Designing a minibinder against a bacterial DUF35 domain-containing protein

The surface that the binder covered on this bacterial DUF35 domain-containing protein consisted of a largely hydrophobic patch of beta strands, an exposed strand edge, and neighbouring loops bearing prolines and arginines.

Target sequence: MQSQYDKPVPHIDEESRPYWAALKREKLILKRCLACSRHHFYPRILCPHCHSCELKWSEASGLGTIYSFTIARRGAGPAFSADAPYAVAIVELDEGVRMMTNIVIENVDILAIGQRVGVIFEHVTEDVTLPKFKLIGS

Starting binder, 85 residues: GKSFKKKLKKFEKKVLKIIEKQKGKKGLVFEIDFEEFGFTKKELKELKKYAKEQEKKAKNPKEEGLVIAYYSYLWIFFGPEFYQQ

In silico complex, binder last:
């Protein structure tokens, strides 16, 4: 077991359980406000845009655009050093929310702001699947 | 702590130079050597709390860029459990 690798595994709680269960089925879901139809990423009690409490899980397209990225040329400790160089990015989903993720790519030097990306699913433990992104179409 | 504040100042100074060089561009590109700043695991948890506070206060592109940098750096160590929430 590479547990000394110490890659963090997200804590699954009752509010986020549908989100993680969907990822396990290779689906990315977001909360959508039934009043204003806007999406937001993390489960919330109220819509941050119109202050409505009617929120429903909705499947996202999994498509987005690179808003910002950071290249890690040296990994944080032994586990991440094996993955270096790698990209940490903020992706703006087509649904209008931003999420932080990794871009899976062999050559980080071709990354650019504005590139189109699509979700991929990395099954890291029996219970946890991570949404990562890859470049799509150019 | 006093050590945390010193490291944070060093981090912010570097990030602000990068942000200034990219002024007027959409989005931000960073290259960050995680070893350069020497935050301990305890100090990274302190940085997480600080980043959340700064995110609530951010009102302009410079402050937004700093928040992006804090979270990007933290993501290197903690992964998705600390993203955008």
């Amino acid at each position: 077991m590479q547990s000394q690798y110490d890659k963090p595994v997200p804590h699954i709680d009752e509010e986020s359980r549908p989100y993680w269960a969907a990822l396990k089925r290779e689906k990315l879901i977001l909360k959508r406000c039934l009043a204003c139809s806007r999406h937001h990423f993390y489960p919330r009690i109220l819509c941050p845009h119109c202050h409505s409490c009617e929120l429903k899980w909705s499947e996202a397209s999994g498509l987005g655009t690179i808003y910002s990225f950071t290249i890690a040329r040296r990994g944080a400790g032994p586990a991440f050093s094996a993955d270096a160089p790698y990209a940490v990015a903020i992706v703006e989903l087509d649904e209008g929310v931003r999420m932080m993720t990794n871009i899976v790519i062999e050559n980080v030097d071709i990354l650019a702001i504005g590139q189109r990306v699509g979700v991929i699913f990395e099954h890291v433990t029996e219970d946890v699947t991570l949404p990562k992104f890859k470049l799509i179409g150019s | 702590g006093k050590s945390f504040k010193k490291k944070l100042k060093k981090f912010e100074k570097k990030v602000l130079k990068i942000i200034e060089k990219q002024k007027g561009k959409k989005g931000l590109v960073f290259e960050i050597d995680f070893e350069e700043f020497g935050f301990t695991k305890k100090e990274l948890k302190e940085l997480k709390k600080y980043a959340k506070e700064q995110e609530k206060k951010a009102k302009n592109p410079k402050e937004e860029g700093l928040v992006i940098a804090y979270y990007s750096y933290l993501w290197i160590f903690f992964g998705p459990e600390f993203y955008q929430q």

At the outset, the binder's first strand paired with the target's edge at F69 and I71, and the acidic loop after it met target R73 and R74. Its third helix lay across target V88, I90 and M100, while its tail reached target P8 and P10.

All structures and binding effects described here were predicted by computation, and none was measured. Each step applied mutations to the template, meaning the best binder so far, and was judged against it. Mutations were carried forward only where stated.

Step 1. L28I with W75F was predicted to be harmless, leaving the ranking about level. In the binder's strand, I28 kept the backbone pairing with target F69 but lost the hydrogen bond to target S68. In the helix, F75 covered target V88, M100 and T101 as tryptophan had, without its hydrogen bond to N102. A smaller aromatic ring appeared adequate there.

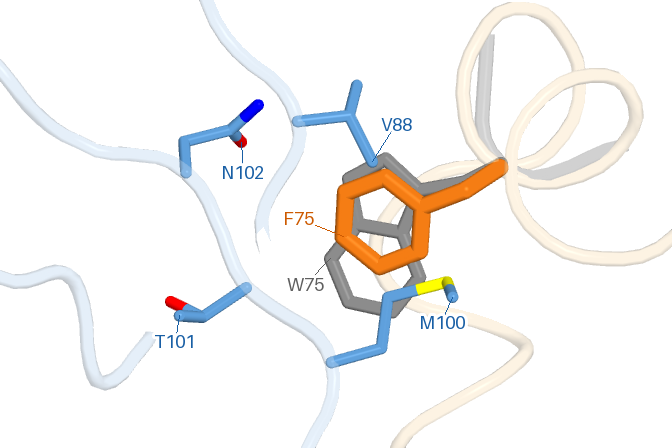
W75F is shown with the old side chain in gray, the new one in orange, and target V88, M100, T101 and N102 in blue. Here and below, any dashes link polar atoms that lie close in one sampled model; some don't hold up in repeat predictions, and the text doesn't count them.

Step 2. E81Y ranked about the same as the template. Tyrosine rested against target P8 and P10, just as glutamate had from this position in the tail. Elsewhere, binder Q84 gained a hydrogen bond to the backbone of target H11, while binder Y71 left target M100.

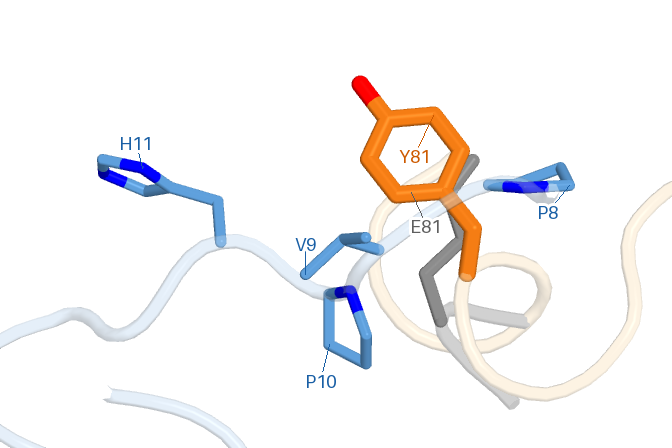
E81Y is shown beside target P8, V9, P10 and H11.

Step 3. G27Q with W75F underperformed in silico. Glycine had only grazed target Y67, whereas glutamine lay against both Y67 and I113, and F75 stayed on tryptophan's patch. However, hydrogen bonds from binder L28, E64 and S72 to target S68, Y67 and T70, respectively, disappeared. Replacing a flexible loop glycine may have disturbed the adjoining strand, although G27Q was not tested alone.

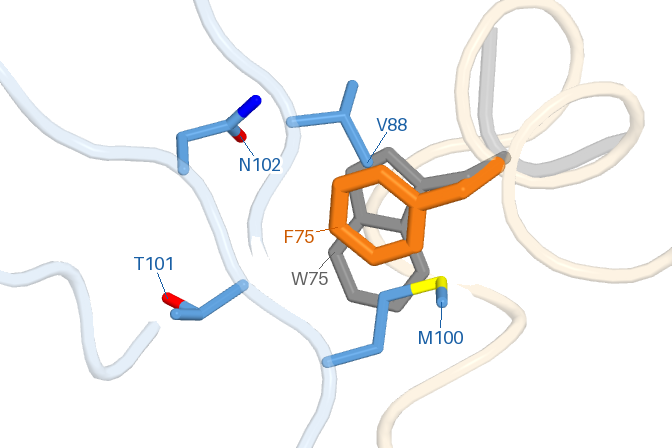
W75F is shown against target V88, M100, T101 and N102.

Step 4. L28I alone made no appreciable difference to the ranking. The backbone hydrogen bonds to target S68 and F69 both survived, as might be expected of contacts that use no side-chain atoms. Binder E64 lost its hydrogen bond to target Y67 and its salt bridge to target R98, suggesting that these mattered little.

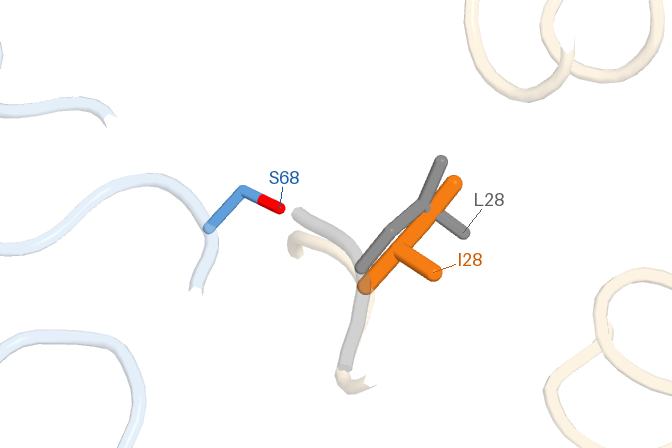
L28I is shown next to target S68.

Step 5. L28R was predicted to be harmless but brought no gain. Arginine preserved the pairing with target F69, hydrogen bonded to the backbone of target Y67 in place of the bond to S68, and lay along target Y67, S68 and I113. Binder E81 meanwhile lost touch with target P8. Extra contact at the start of the strand did not translate into a better design.

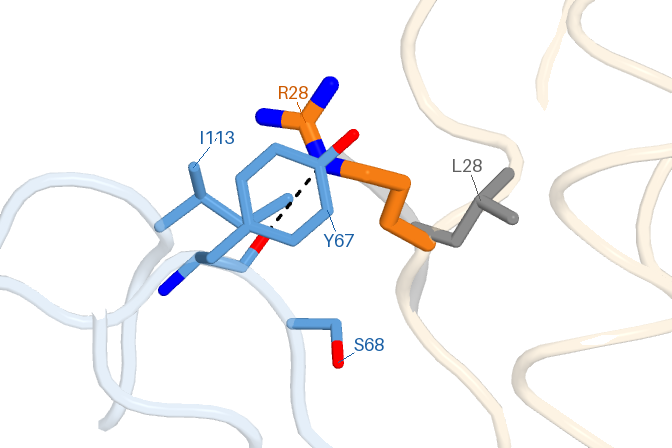
L28R is shown with target Y67, S68 and I113.

Step 6. F77K outperformed the template in silico and was carried forward. Lysine touched target A76 from the helix just as phenylalanine had, so the local contact did not explain the gain. Elsewhere, binder I32 and F34 formed backbone hydrogen bonds with target R73 and R74, and binder D33 settled against that same R74, although binder Y71 left target M100. Exchanging a bulky ring for a flexible, water-compatible chain may have let the binder's loop sit closer.

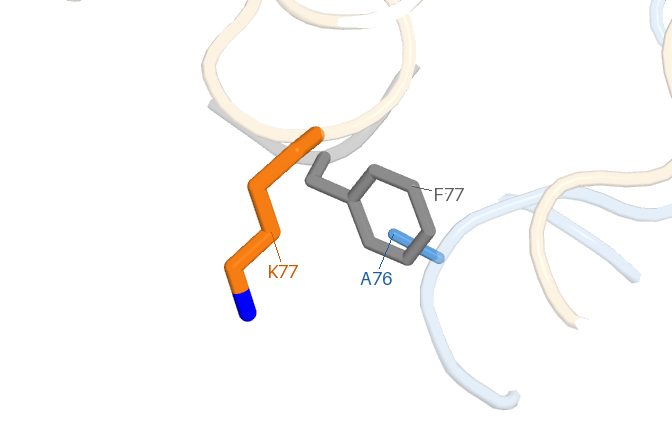
F77K is shown beside target A76.

Step 7. E81I was predicted to be helpful and joined the template. Glutamate had by now been touching only target P8, whereas isoleucine spanned P8, V9 and P10. Those nonpolar side chains offered no partner for a charge, so a branched hydrocarbon probably suited them better. Shape seemed to count too, since tyrosine had brought no benefit on the earlier template.

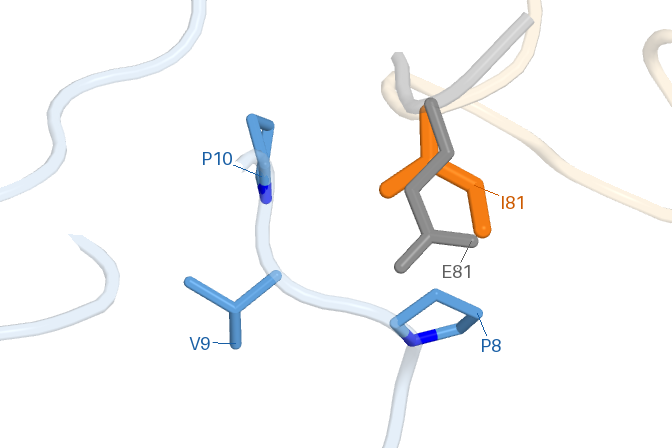
E81I is shown along target P8, V9 and P10.

Step 8. With E35G, the design ranked worse. Glutamate had leaned on target R74, but glycine made no lasting contact. Backbone hydrogen bonds were also lost from binder L28 to target S68 and from binder I32 to target I71 and R73. Glycine's extra freedom may have loosened both the loop and the strand leading into it.

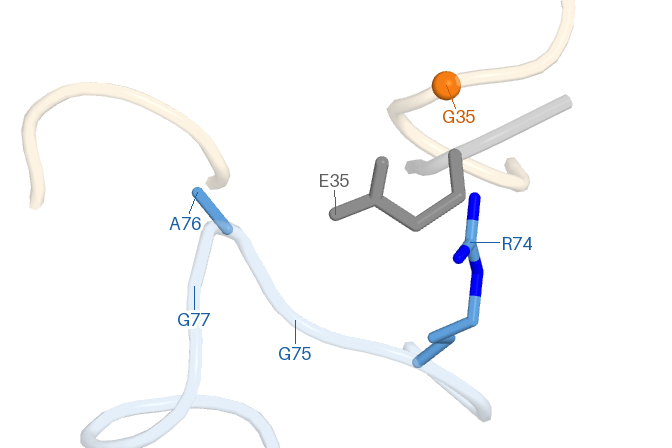
E35G is shown near target R74, G75, A76 and G77.

Step 9. W75M with Y83M was predicted to be harmful. M75 still covered target V88, M100 and T101 but lacked the hydrogen bond to N102. In the tail, Y83 had touched target F41, Y42 and M100 and hydrogen bonded to the M100 backbone, whereas methionine kept only a nonpolar contact with M100. The binder's hold on target R74 and G75 also thinned. Losing either aromatic ring could have been responsible.

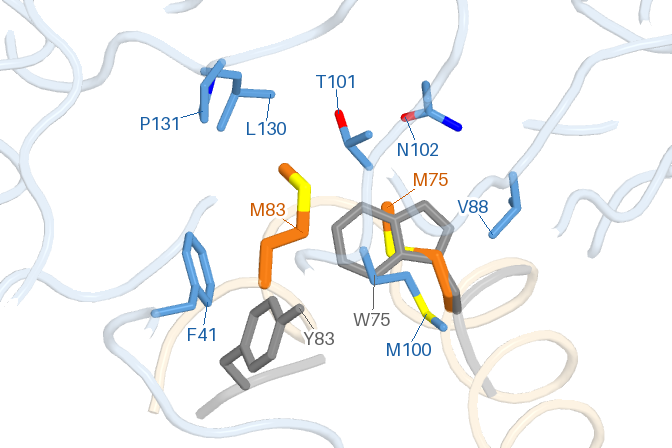
W75M and Y83M are shown among target F41, V88, M100, T101, N102 and L130.

Step 10. S72F with W75F ranked better, and both mutations entered the template. Serine had offered only a hydrogen bond to target T70. Phenylalanine spread over target S68, F69, T70, V88, A89, I90 and M100, while F75 covered target V88, M100, T101 and N102. The binder's strand adjusted, with F30 exchanging a backbone hydrogen bond to target I71 for one to T70. Filling hydrophobic space at position 72 was a plausible explanation, since W75F had brought no evident gain earlier, but the smaller ring at 75 may have helped make room.

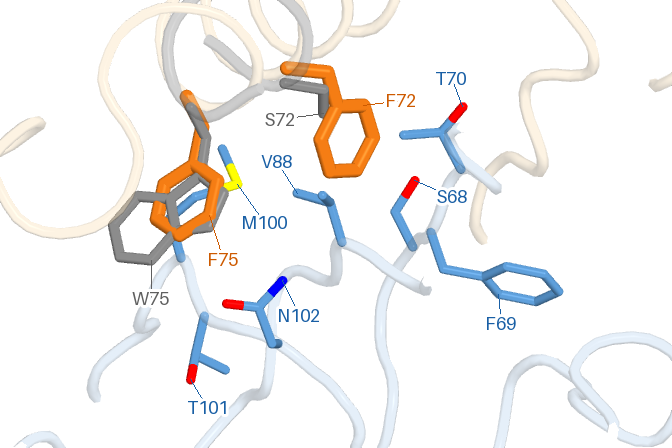
S72F and W75F are shown over target S68, F69, T70, V88, M100, T101 and N102.

Step 11. V29I with E35M performed on a par with the template in silico. Isoleucine met target F69 and I113 as valine had, and methionine followed glutamate along target R74, G75 and A76. Binder Y83 lost its nonpolar contact with target M100. Taken with step 8, this suggested that having a side chain at position 35 mattered more than having a negative charge.

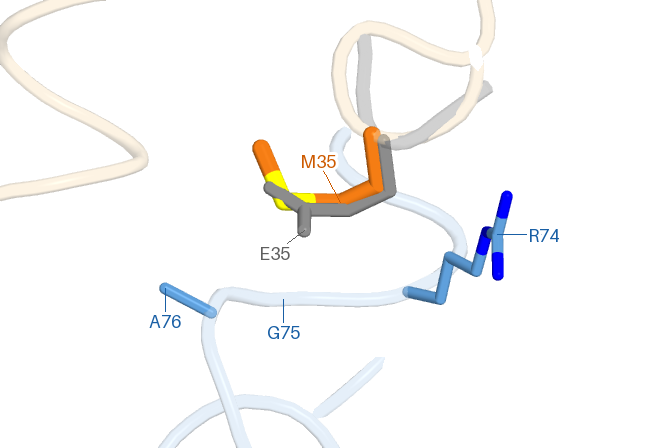
E35M is shown alongside target R74, G75 and A76.

Step 12. F82V underperformed in silico. Phenylalanine had reached from the tail to target M100, but the shorter valine found no stable partner. Binder P80 also came away from target P10 and F80, and binder E35 from target G75. The ring probably both covered the methionine and helped position the tail.

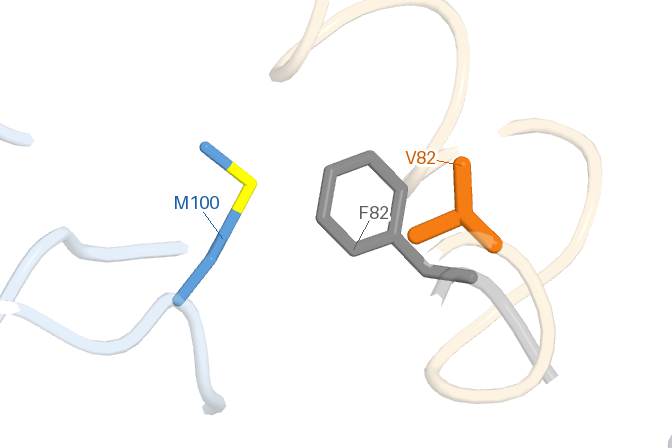
F82V is shown near target M100.

Step 13. F75Q was predicted to be harmful. Glutamine retained contact with target V88 and M100 but gave up T101 and N102, and the tail lost contacts with target F80 and Y42. A flexible polar amide was probably a poor substitute for the broad, flat face that either phenylalanine or tryptophan presented.

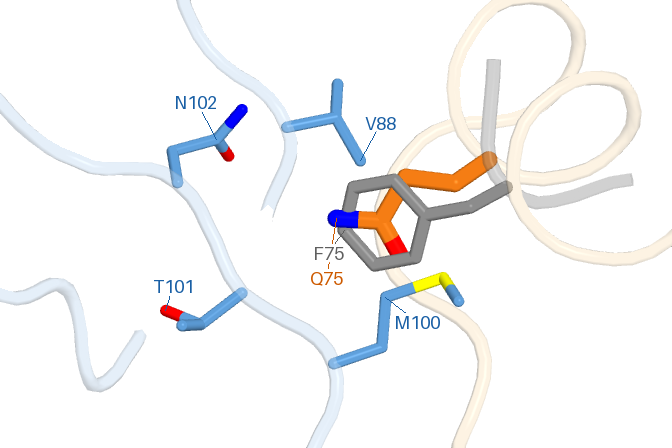
F75Q is shown with target V88, M100, T101 and N102.

Step 14. L28I, applied to the current template, ranked about the same. The backbone hydrogen bonds to target S68 and F69 were unchanged. Together with steps 4 and 5, this pointed to a position that worked mainly through its backbone.

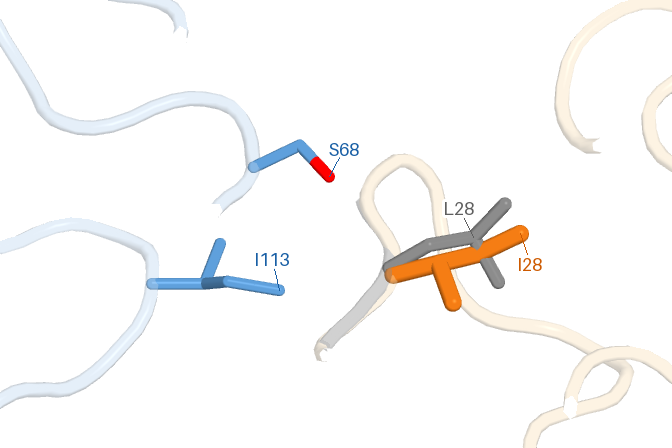
L28I is shown beside target S68 and I113.

Step 15. The pair Y71L and P80V ranked worse. In the helix, leucine made fuller contact with target M100 than tyrosine had. In the tail, valine kept proline's contacts with target P10 and L130 but lost target F80. The salt bridge from binder E31 to target R73 also broke, and binder E35 left target R74 and G75. Proline's rigidity may have shaped the tail, though the effects of the two mutations could not be separated.

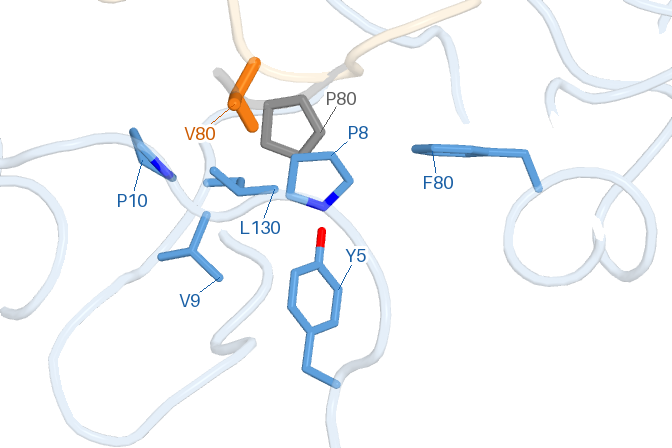
P80V is shown among target Y5, P8, V9, P10, F80 and L130.

Step 16. F72R with F78Y underperformed by a wide margin in silico. Arginine hydrogen bonded to target S68, T70 and the F69 backbone, but abandoned target V88, A89 and I90. Binder position 78 only skimmed target P8 and F80 with either ring. The contacts therefore suggested, without isolating it, that a charge at 72 cost more than its new hydrogen bonds repaid.

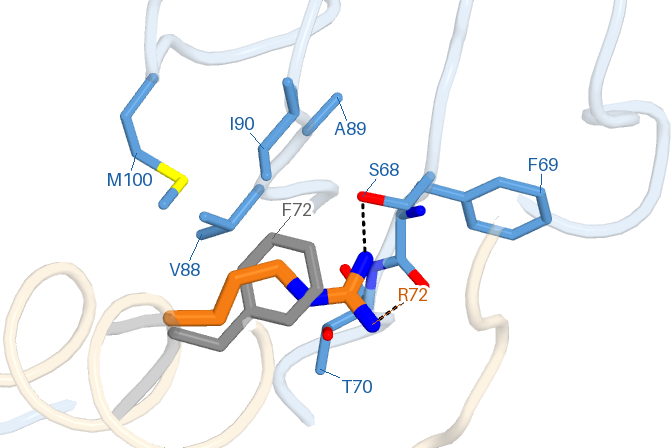
F72R is shown over target S68, F69, T70, V88, A89, I90 and M100.

Step 17. F72D alone was predicted to be very harmful. Of the broad patch under phenylalanine, aspartate reached only target T70, to which it hydrogen bonded. Binder L28 and F30 also lost their backbone hydrogen bonds to target S68 and T70. The short carboxylate probably left hydrophobic space unfilled while placing a charge where water could not easily stabilize it.

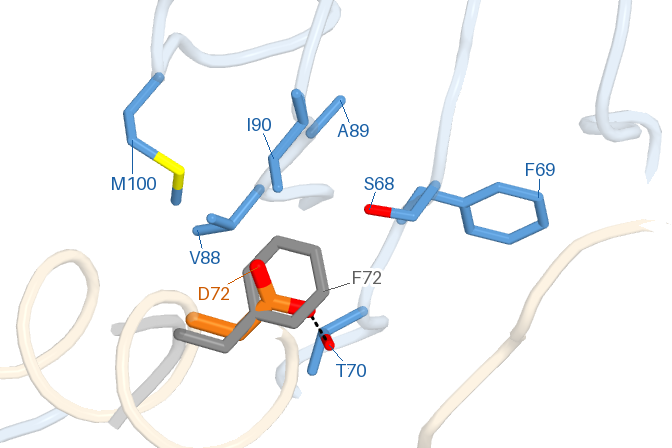
F72D is shown over target S68, F69, T70, V88, A89, I90 and M100.

The best design was the template established in step 10, carrying S72F, W75F, F77K and E81I. It ranked far better than the starting binder, and its interface was predicted with confidence.

Final binder: GKSFKKKLKKFEKKVLKIIEKQKGKKGLVFEIDFEEFGFTKKELKELKKYAKEQEKKAKNPKEEGLVIAYYFYLFIKFGPIFYQQ

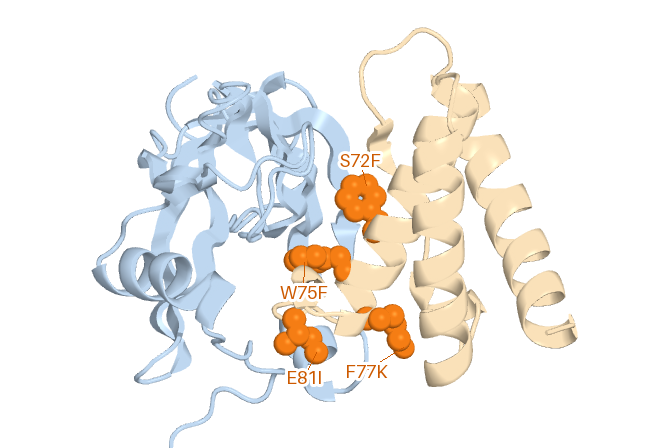
The whole final complex is shown with the target in pale blue, the binder in pale orange, and the side chains that differ from the start as orange spheres.

Above all, the predictions favored an aromatic core on the binder's helix: phenylalanine at 72 over target V88, A89, I90 and M100, and a ring at 75 over target V88, M100, T101 and N102. Beside that core, lysine was preferred to phenylalanine at 77. In the tail, they favored isoleucine at 81 against target P8, V9 and P10, and phenylalanine at 82 against target M100. Keeping binder P80 and Y83 was also favored, though only on the evidence of paired mutations.

Along the target's strand edge, the preferred designs kept backbone pairing through binder positions 28 and 30, with varied side chains tolerated at 28 and either glutamate or methionine at 35. The predictions argued against glycine at 35, a short side chain at 82, a polar amide at 75 and, most strongly, a charge at 72.